The target is phosphoribosyl-ATP pyrophosphatase from Pseudomonas savastanoi pv. phaseolicola.

Target sequence: MTDTLSRLAEVLESRKDAAADSSYVASLYHKGLNKILEKLGEESIETIIAAKDAAVSGDCSDVIYETADLWFHSMVMLAALGQHPQAVLDELDRRFGLSGHAEKAARTAE

Starting binder sequence: SAEERRLARIARLVAERIEYESRLAPMSREDKEIIHAGMIFLGAATPLSPEEIAGAAERVLRRRVRRLRRLRRAQA

Computed backbone of the complex, before any changes:
């Protein structure tokens, strides 16, 4: 799991310097934060609707698809704000690891 | 106020798009309400123009139409 998100984060960083018409992500960076937020809003709505469908049908393929789009655009948003998406993973690790163990590891491992 | 007029225009354009696109596949009242409320929120939370919000609504609605057609086929 972490390898996939890390690889995606590297791709998103590499596209900051790319020509606007060279990829979808490059075009989003060029258009700016409001365009990225527009996409985040769209994917949020899509995810909500897909989740409600899945609750009735038992088929989660659409909600998985939309959740991936939501995560993707959230990571683009973070990159556009100068934050590495790894920062979100670090925050989740802080919340879900044993707090004393995770905190101790962060102080001593580096 | 100008903001009230902008949000009112957004509400109208989104409602018109919902009406148009819902003729392409039956959408539930709940779906329409979620999409309408979501687009109003997006308009309130961003400086996007009413036309930009209407475009976002169009994309969401067209995705919903495709998904409804697929779900009906799967339930046949």
């Amino acid at each position: 799991m972490t390898d996939t998100l890390s690889r995606l984060a590297e791709v998103l960083e590499s596209r900051k310097d790319a020509a606007a018409d060279s990829s979808y992500v490059a075009s989003l960076y060029h258009k700016g934060l409001n365009k990225i937020l527009e996409k985040l809003g769209e994917e949020s709505i899509e995810t909500i609707i897909a989740a409600k469908d899945a609750a009735v049908s038992g088929d989660c393929s659409d909600v998985i698809y939309e959740t991936a789009d939501l995560w993707f655009h959230s990571m683009v948003m973070l990159a556009a704000l100068g934050q590495h998406p790894q920062a979100v993973l670090d925050e989740l690790d802080r919340r879900f690891g044993l707090s004393g163990h995770a905190e101790k590891a962060a102080r001593t491992a580096e | 106020s100008a903001e009230e007029r902008r949000l009112a225009r957004i509400a109208r354009l989104v409602a018109e798009r919902i009406e148009y696109e819902s003729r392409l596949a039956p959408m539930s009242r709940e779906d329409k309400e979620i999409i309408h409320a979501g687009m109003i929120f997006l308009g309130a939370a961003t400086p996007l123009s009413p036309e930009e919000i209407a475009g976002a609504a169009e994309r969401v609605l067209r995705r919903r139409v495709r998904r409804l057609r697929r779900l009906r086929r799967a339930q046949a």

None of these binders was made or assayed, so every structure and binding effect described here is a prediction.

## Mutant 1: R70E

R70E lowered predicted affinity relative to the parent, the best design so far, and was dropped. Arg70, on the binder's third helix, had formed a salt bridge with target Asp62, whereas Glu70 found no lasting partner. Binder Arg67 also lost its packing against target Asp62 and Glu66, and binder Ile34 its packing against target Ile49. A carboxylate was probably unwelcome near this acidic patch.

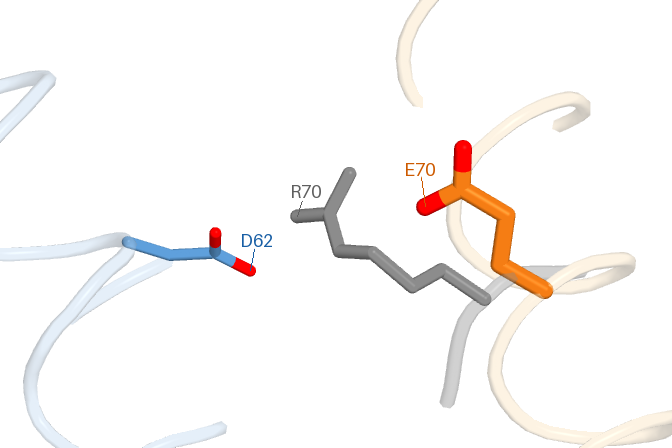
R70E near target Asp62, with the old side chain in gray, the new one in orange and target residues in blue. These views use one predicted model apiece and draw its polar contacts as dashes; the discussion ignores those that don't recur across predictions.

## Mutant 2: A56N

With A56N, predicted affinity was much lower, and the edit was discarded. Ala56, on the binder's third helix, had rested against target Glu38 and Glu42. The mutant could not be placed reliably on the target, so its contacts were unknown. One plausible reading is that asparagine needed more room than this close approach allowed.

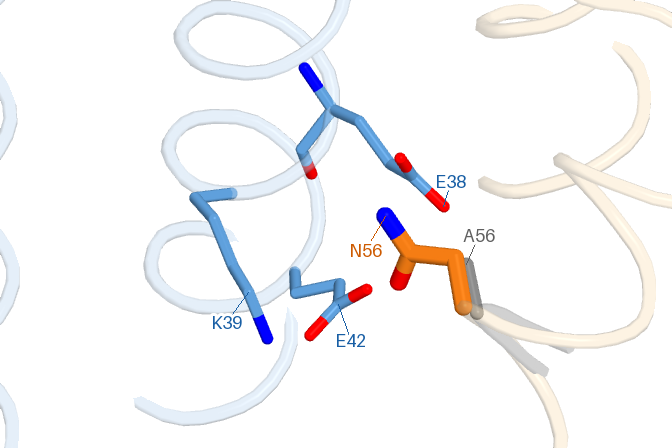
A56N laid onto the parent's pose, beside target Glu38, Lys39 and Glu42.

## Mutant 3: R64Q and L71D

Together, R64Q and L71D left predicted affinity about the same, and neither was kept. Both sites lay on the binder's third helix. Gln64 preserved the arginine's packing against target Ile49 but gave up its salt bridge with target Asp53. Leu71 had only grazed Asp53, and Asp71 made no persistent contact. Elsewhere, binder Asp31 came near the like charge of Asp53, while binder Arg59 gained packing against target Glu42. Either the salt bridge mattered little or other changes offset its loss.

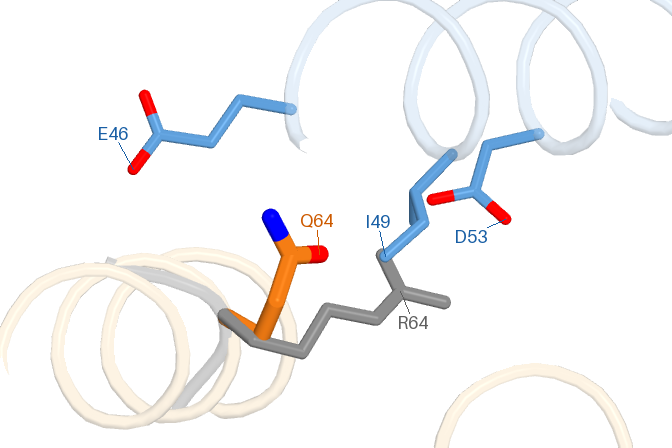
R64Q with target Glu46, Ile49 and Asp53.

## Mutant 4: A25V

A25V made no appreciable difference to predicted affinity and was not adopted. In this binder loop, neither alanine nor valine engaged the target, so the extra hydrophobic bulk apparently had nothing there to bury against.

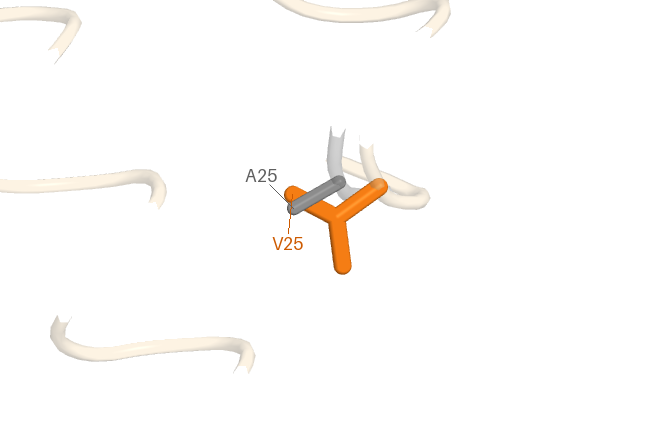
A25V, with no target residue close enough to be drawn.

## Mutant 5: R70L

Predicted affinity held roughly level with R70L, and the parent retained its arginine. Leucine gave up the salt bridge to target Asp62 and formed nothing in its place. Both this edit and R70E removed the bridge, yet only glutamate carried a predicted cost. That suggested the bridge was dispensable and the earlier penalty came from adding negative charge.

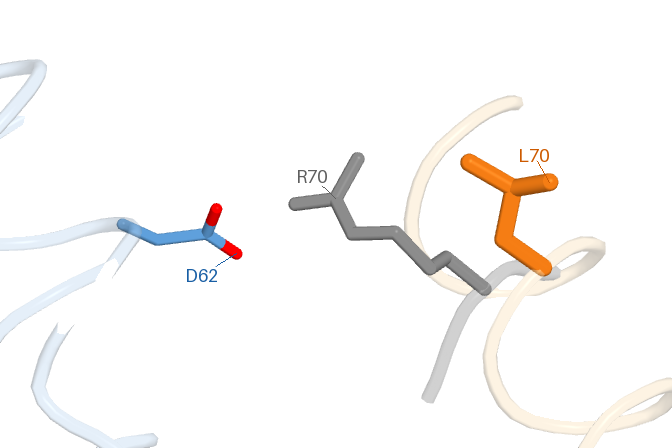
R70L near target Asp62.

## Mutant 6: P47N

P47N gave lower predicted affinity and was set aside. Pro47, in the loop between the binder's second and third helices, had packed against target Asn34. Asparagine can in principle hydrogen bond to such a neighbor, but the mutant yielded no dependable binding arrangement, leaving the cause of the decline unclear.

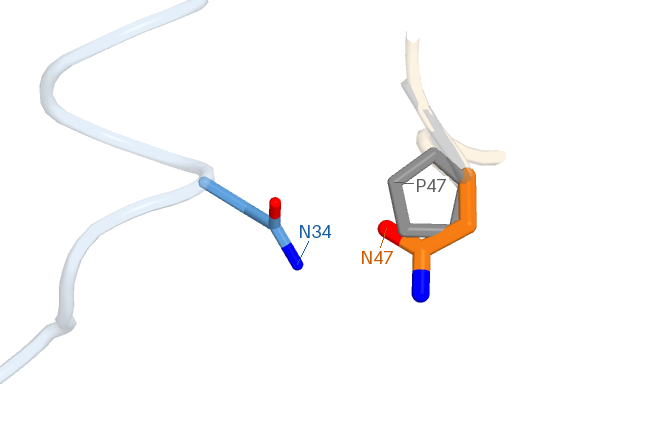
P47N laid onto the parent's pose, next to target Asn34.

## Mutant 7: E30D

The edit E30D left predicted affinity essentially unchanged and was not carried forward. On the binder's second helix, aspartate reproduced both the packing and the salt bridge that glutamate had made with target Lys52. The long, flexible lysine could presumably meet a carboxylate at either length.

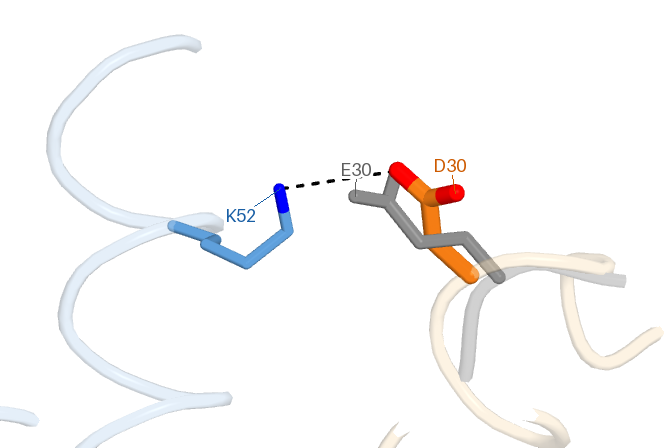
E30D beside target Lys52.

## Mutant 8: E21Y and A44R

Predicted affinity was higher with E21Y and A44R, and this mutant became the parent. Position 21 lay on the binder's first helix and position 44 on its second. Neither held a contact with the target before or after, so the contacts did not explain the gain. The pair made the binder more positive, which may have suited the largely acidic site, but the two edits were not tested separately.

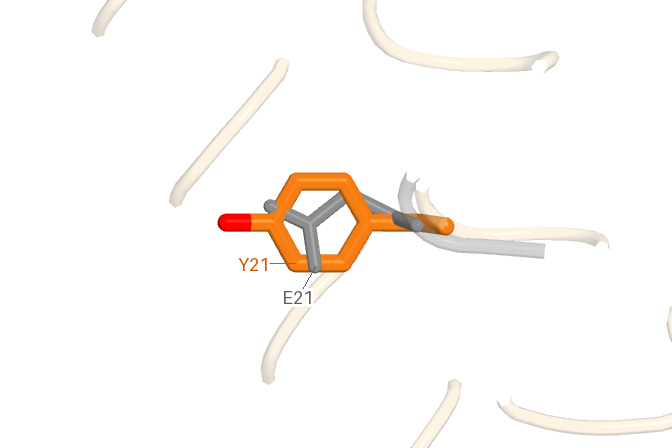
E21Y, with no target residue within drawing range.

## Mutant 9: L48Q

L48Q raised predicted affinity by a large margin and was carried forward. Leu48, in the loop after the binder's second helix, had lain against target Asn34 and Glu38, an awkwardly polar setting for a hydrocarbon side chain. Gln48 still packed against Asn34 and now hydrogen bonded to Glu38. Its amide probably suited that surface better, covering similar ground while offering the carboxylate a donor.

The surrounding contacts shifted too. Binder Arg59 gained packing against target Glu42, while binder Ile34, Thr46 and Ala56 lost theirs against target Ile48, Leu37 and Glu42, respectively.

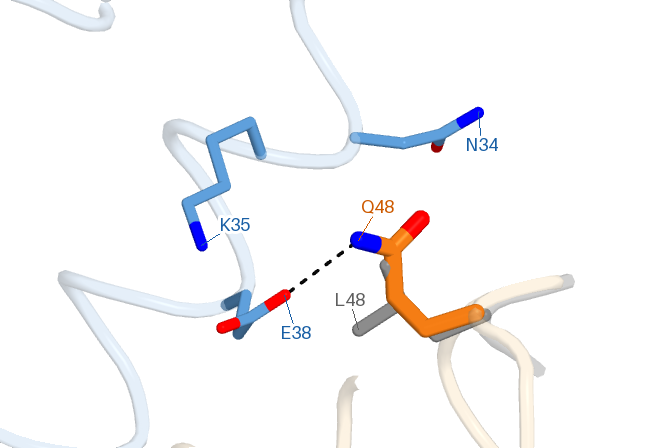
L48Q among target Asn34, Lys35 and Glu38.

## Mutant 10: A56S

A56S brought a steep drop in predicted affinity and was rejected. In this parent, binder Ala56 only brushed target Glu38 and Glu42. Ser56 hydrogen bonded to both, so the visible contacts alone did not account for the loss. The hydroxyl may have crowded the glutamates or cost more to strip of water than its bonds returned. As with asparagine, a larger, more polar residue fared badly here.

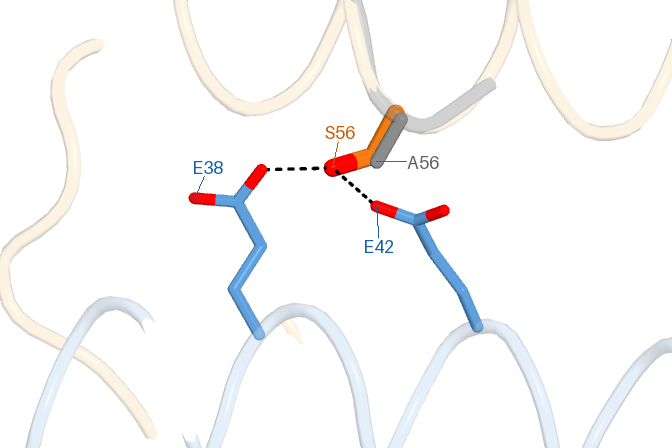
A56S with target Glu38 and Glu42.

## Mutant 11: D31G and L42F

Combining D31G with L42F made predicted affinity much lower, and both edits were dropped. On the binder's second helix, Asp31 had lightly touched target Ile49 and Leu42 had packed against target Glu38. No trustworthy complex emerged for the mutant. Glycine may have loosened the helix, or phenylalanine may have been too bulky, and the pair could not distinguish these causes.

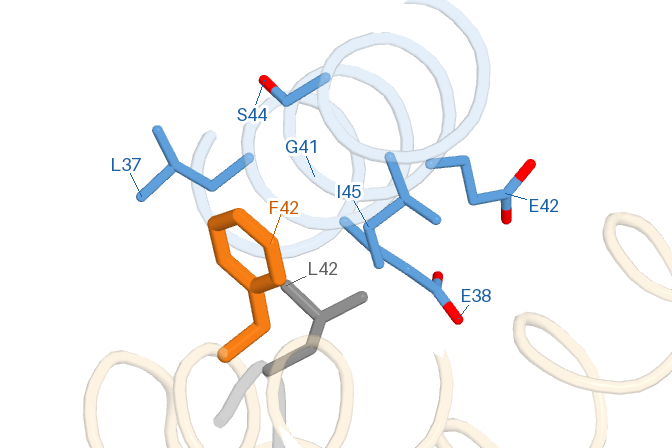
L42F facing target Leu37, Glu38, Gly41, Glu42 and Ile45.

## Mutant 12: E52H and R64Y

For E52H with R64Y, predicted affinity fell sharply, and the parent stood. On the binder's third helix, Glu52 had made only glancing contact with target Glu38, while Arg64 had packed against target Ile49 and paired with Asp53. The mutant's position on the target was too uncertain to interpret. Because mutant 3 had tolerated losing the same salt bridge, the rigid tyrosine ring or the histidine seemed a likelier cause than the missing charge alone.

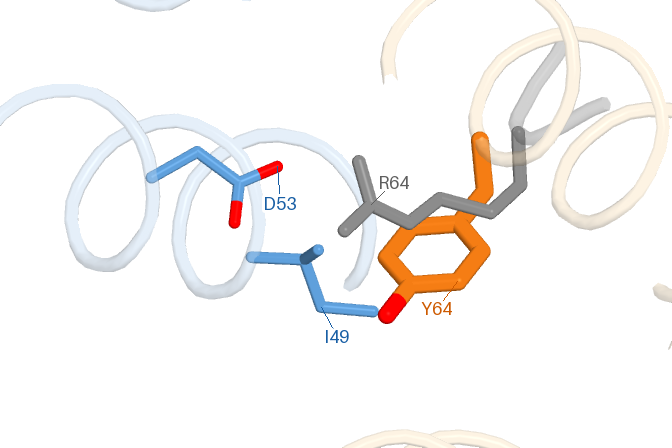
R64Y near target Ile49 and Asp53.

## Mutant 13: L71Q

L71Q gave higher predicted affinity and joined the parent. Leu71, late in the binder's third helix, had no sustained contact in the preceding design, whereas Gln71 hydrogen bonded to target Asp53. That bond was the likely source of the gain. Glutamine had both the reach and a donor group, which the aspartate tried here in mutant 3 lacked.

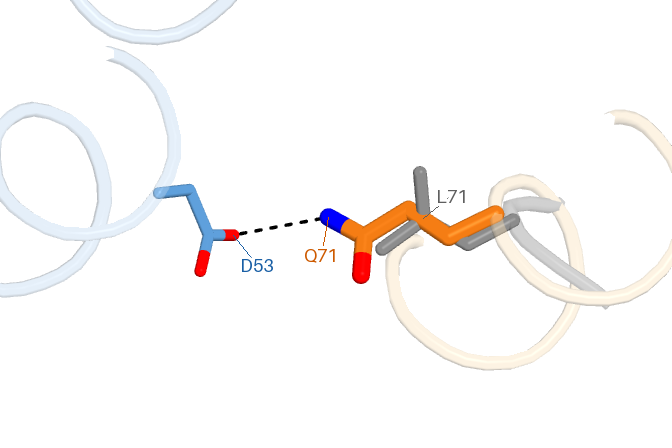
L71Q beside target Asp53.

## Mutant 14: P47T and R63K

With P47T and R63K, predicted affinity was higher, and both edits were kept. In the binder's loop, Thr47 retained proline's packing against target Asn34 and added hydrogen bonding, including through the backbone. Neighboring Thr46 also came to rest on Asn34. Replacing proline frees a backbone NH, but asparagine had done that too and fared worse, so any benefit presumably depended on threonine's shape or on the intervening edits.

On the third helix, Arg63 had packed against target Glu46 and Glu66 and formed salt bridges with Glu66 and Asp69. The shorter Lys63 packed against Glu46 and bridged Glu46 and Glu66. Meanwhile, binder Met39 and Leu42 lost packing against target Ile45 and Glu38, respectively. Neither edit could be credited alone.

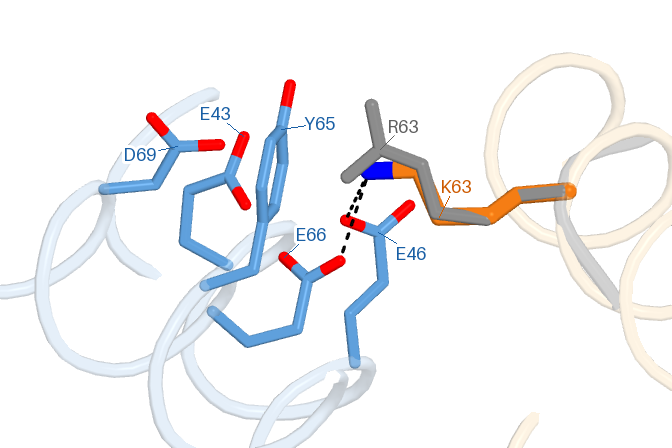
R63K among target Glu43, Glu46, Tyr65, Glu66 and Asp69.

## Mutant 15: Q48L and A56V

Q48L and A56V together lowered predicted affinity greatly and were discarded. Back in the binder's loop, leucine packed against target Glu38 but lost glutamine's hydrogen bond to it. Positions 46, 47 and 48 all lost their packing against target Asn34. Val56 touched target Glu42 as well as Glu38, but binder Val60 lost its packing against Glu42, and binder Glu52 ended up near the like charge of Glu38. Binder Ile34 gained packing against target Ile48.

Undoing the favorable L48Q probably contributed, and valine may have added crowding, though its share was not isolated.

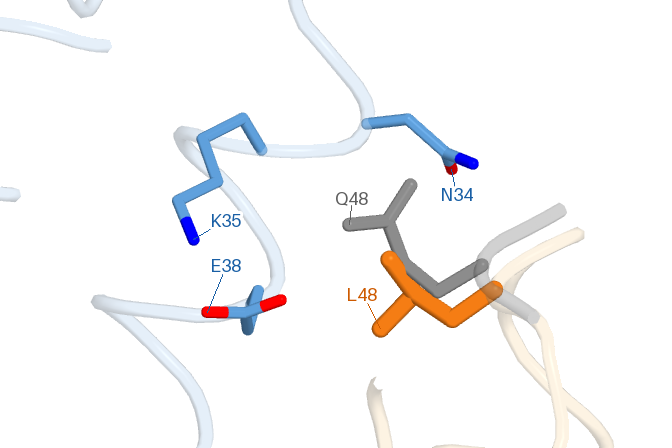
Q48L with target Asn34, Lys35 and Glu38.

## Mutant 16: E30D and L42W

Predicted affinity was far lower for E30D with L42W, and neither edit was retained. Binder Asp30 preserved the contacts with target Lys52, and Trp42 packed against target Gly41 as leucine had. Binder Ile34 and Met39 gained packing against target Ile48 and Ile45, respectively. However, binder Thr46 and Thr47 lost their packing against target Asn34, and Thr47 also lost its backbone hydrogen bond.

Since E30D had been neutral in an earlier parent, tryptophan was the likelier cause. Its bulk may have pushed the nearby loop away from Asn34.

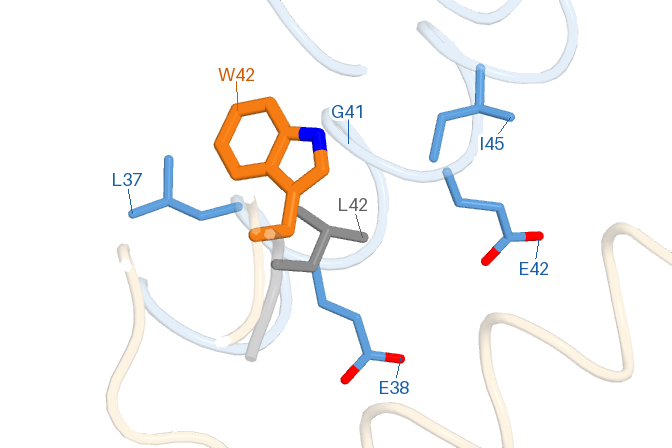
L42W facing target Leu37, Glu38, Gly41, Glu42 and Ile45.

## Mutant 17: R67E

R67E resulted in lower predicted affinity and was not kept. Arg67, on the binder's third helix, had packed against target Asp62 and Glu66 and formed salt bridges with both. Glu67 instead sat near the like charges of Asp53 and Asp62, probably replacing attraction with repulsion. Farther away, binder Thr47 and Gln48 lost packing against target Asn34 and Glu38, respectively.

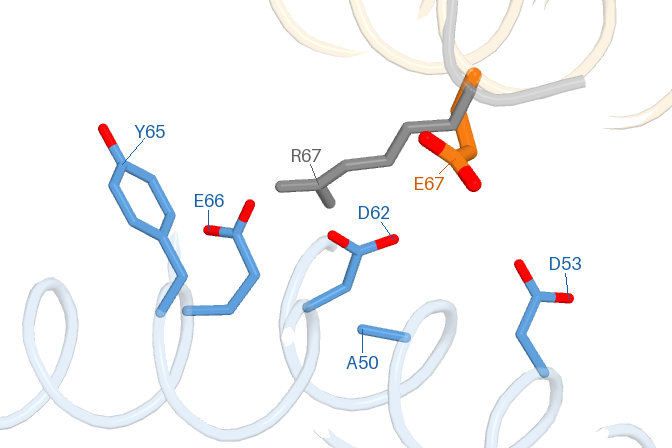
R67E among target Ala50, Asp53, Asp62, Tyr65 and Glu66.

## The final design

Mutant 14 was the best overall, carrying E21Y, A44R, P47T, L48Q, R63K and L71Q. Its predicted affinity was much higher than the starting binder's, and its interface was modelled with confidence.

Final binder sequence: SAEERRLARIARLVAERIEYYSRLAPMSREDKEIIHAGMIFLGRATTQSPEEIAGAAERVLRKRVRRLRRQRRAQA

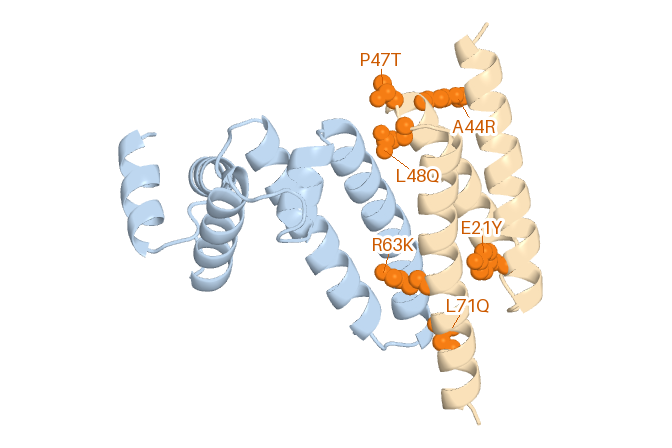
The final complex, with the target in pale blue, the binder in pale orange and side chains that differ from the start as orange spheres.

## What the target wanted

The predictions favored a positively charged third helix along the target's acidic face. Binder Arg59 paired with target Glu38 and Glu42, Lys63 with Glu46 and Glu66, Arg64 with Asp53, and Arg67 with Asp62 and Glu66. Glutamate was disfavored at binder positions 67 and 70, although leucine was tolerated at 70.

They also favored neutral hydrogen bonding side chains at either end of the site. Glutamine at binder position 48, facing target Glu38, gave the largest single-edit predicted gain, and glutamine at 71 helped by reaching Asp53. Threonine at 47 engaged target Asn34, though it was tested only alongside Lys63, and asparagine there was unfavorable.

Binder Ile34 and Ile35 supplied hydrophobic packing against target Ile49, and Val60 lay against Glu42 and Glu46, but none was varied. Either acidic residue served at binder position 30, opposite target Lys52.

Finally, the predictions favored keeping alanine at binder position 56 and leucine at 42. Every mutant that enlarged position 56 or put an aromatic ring at 42 or 64 had much lower predicted affinity, although the valine and the aromatic residues were tested only alongside other edits.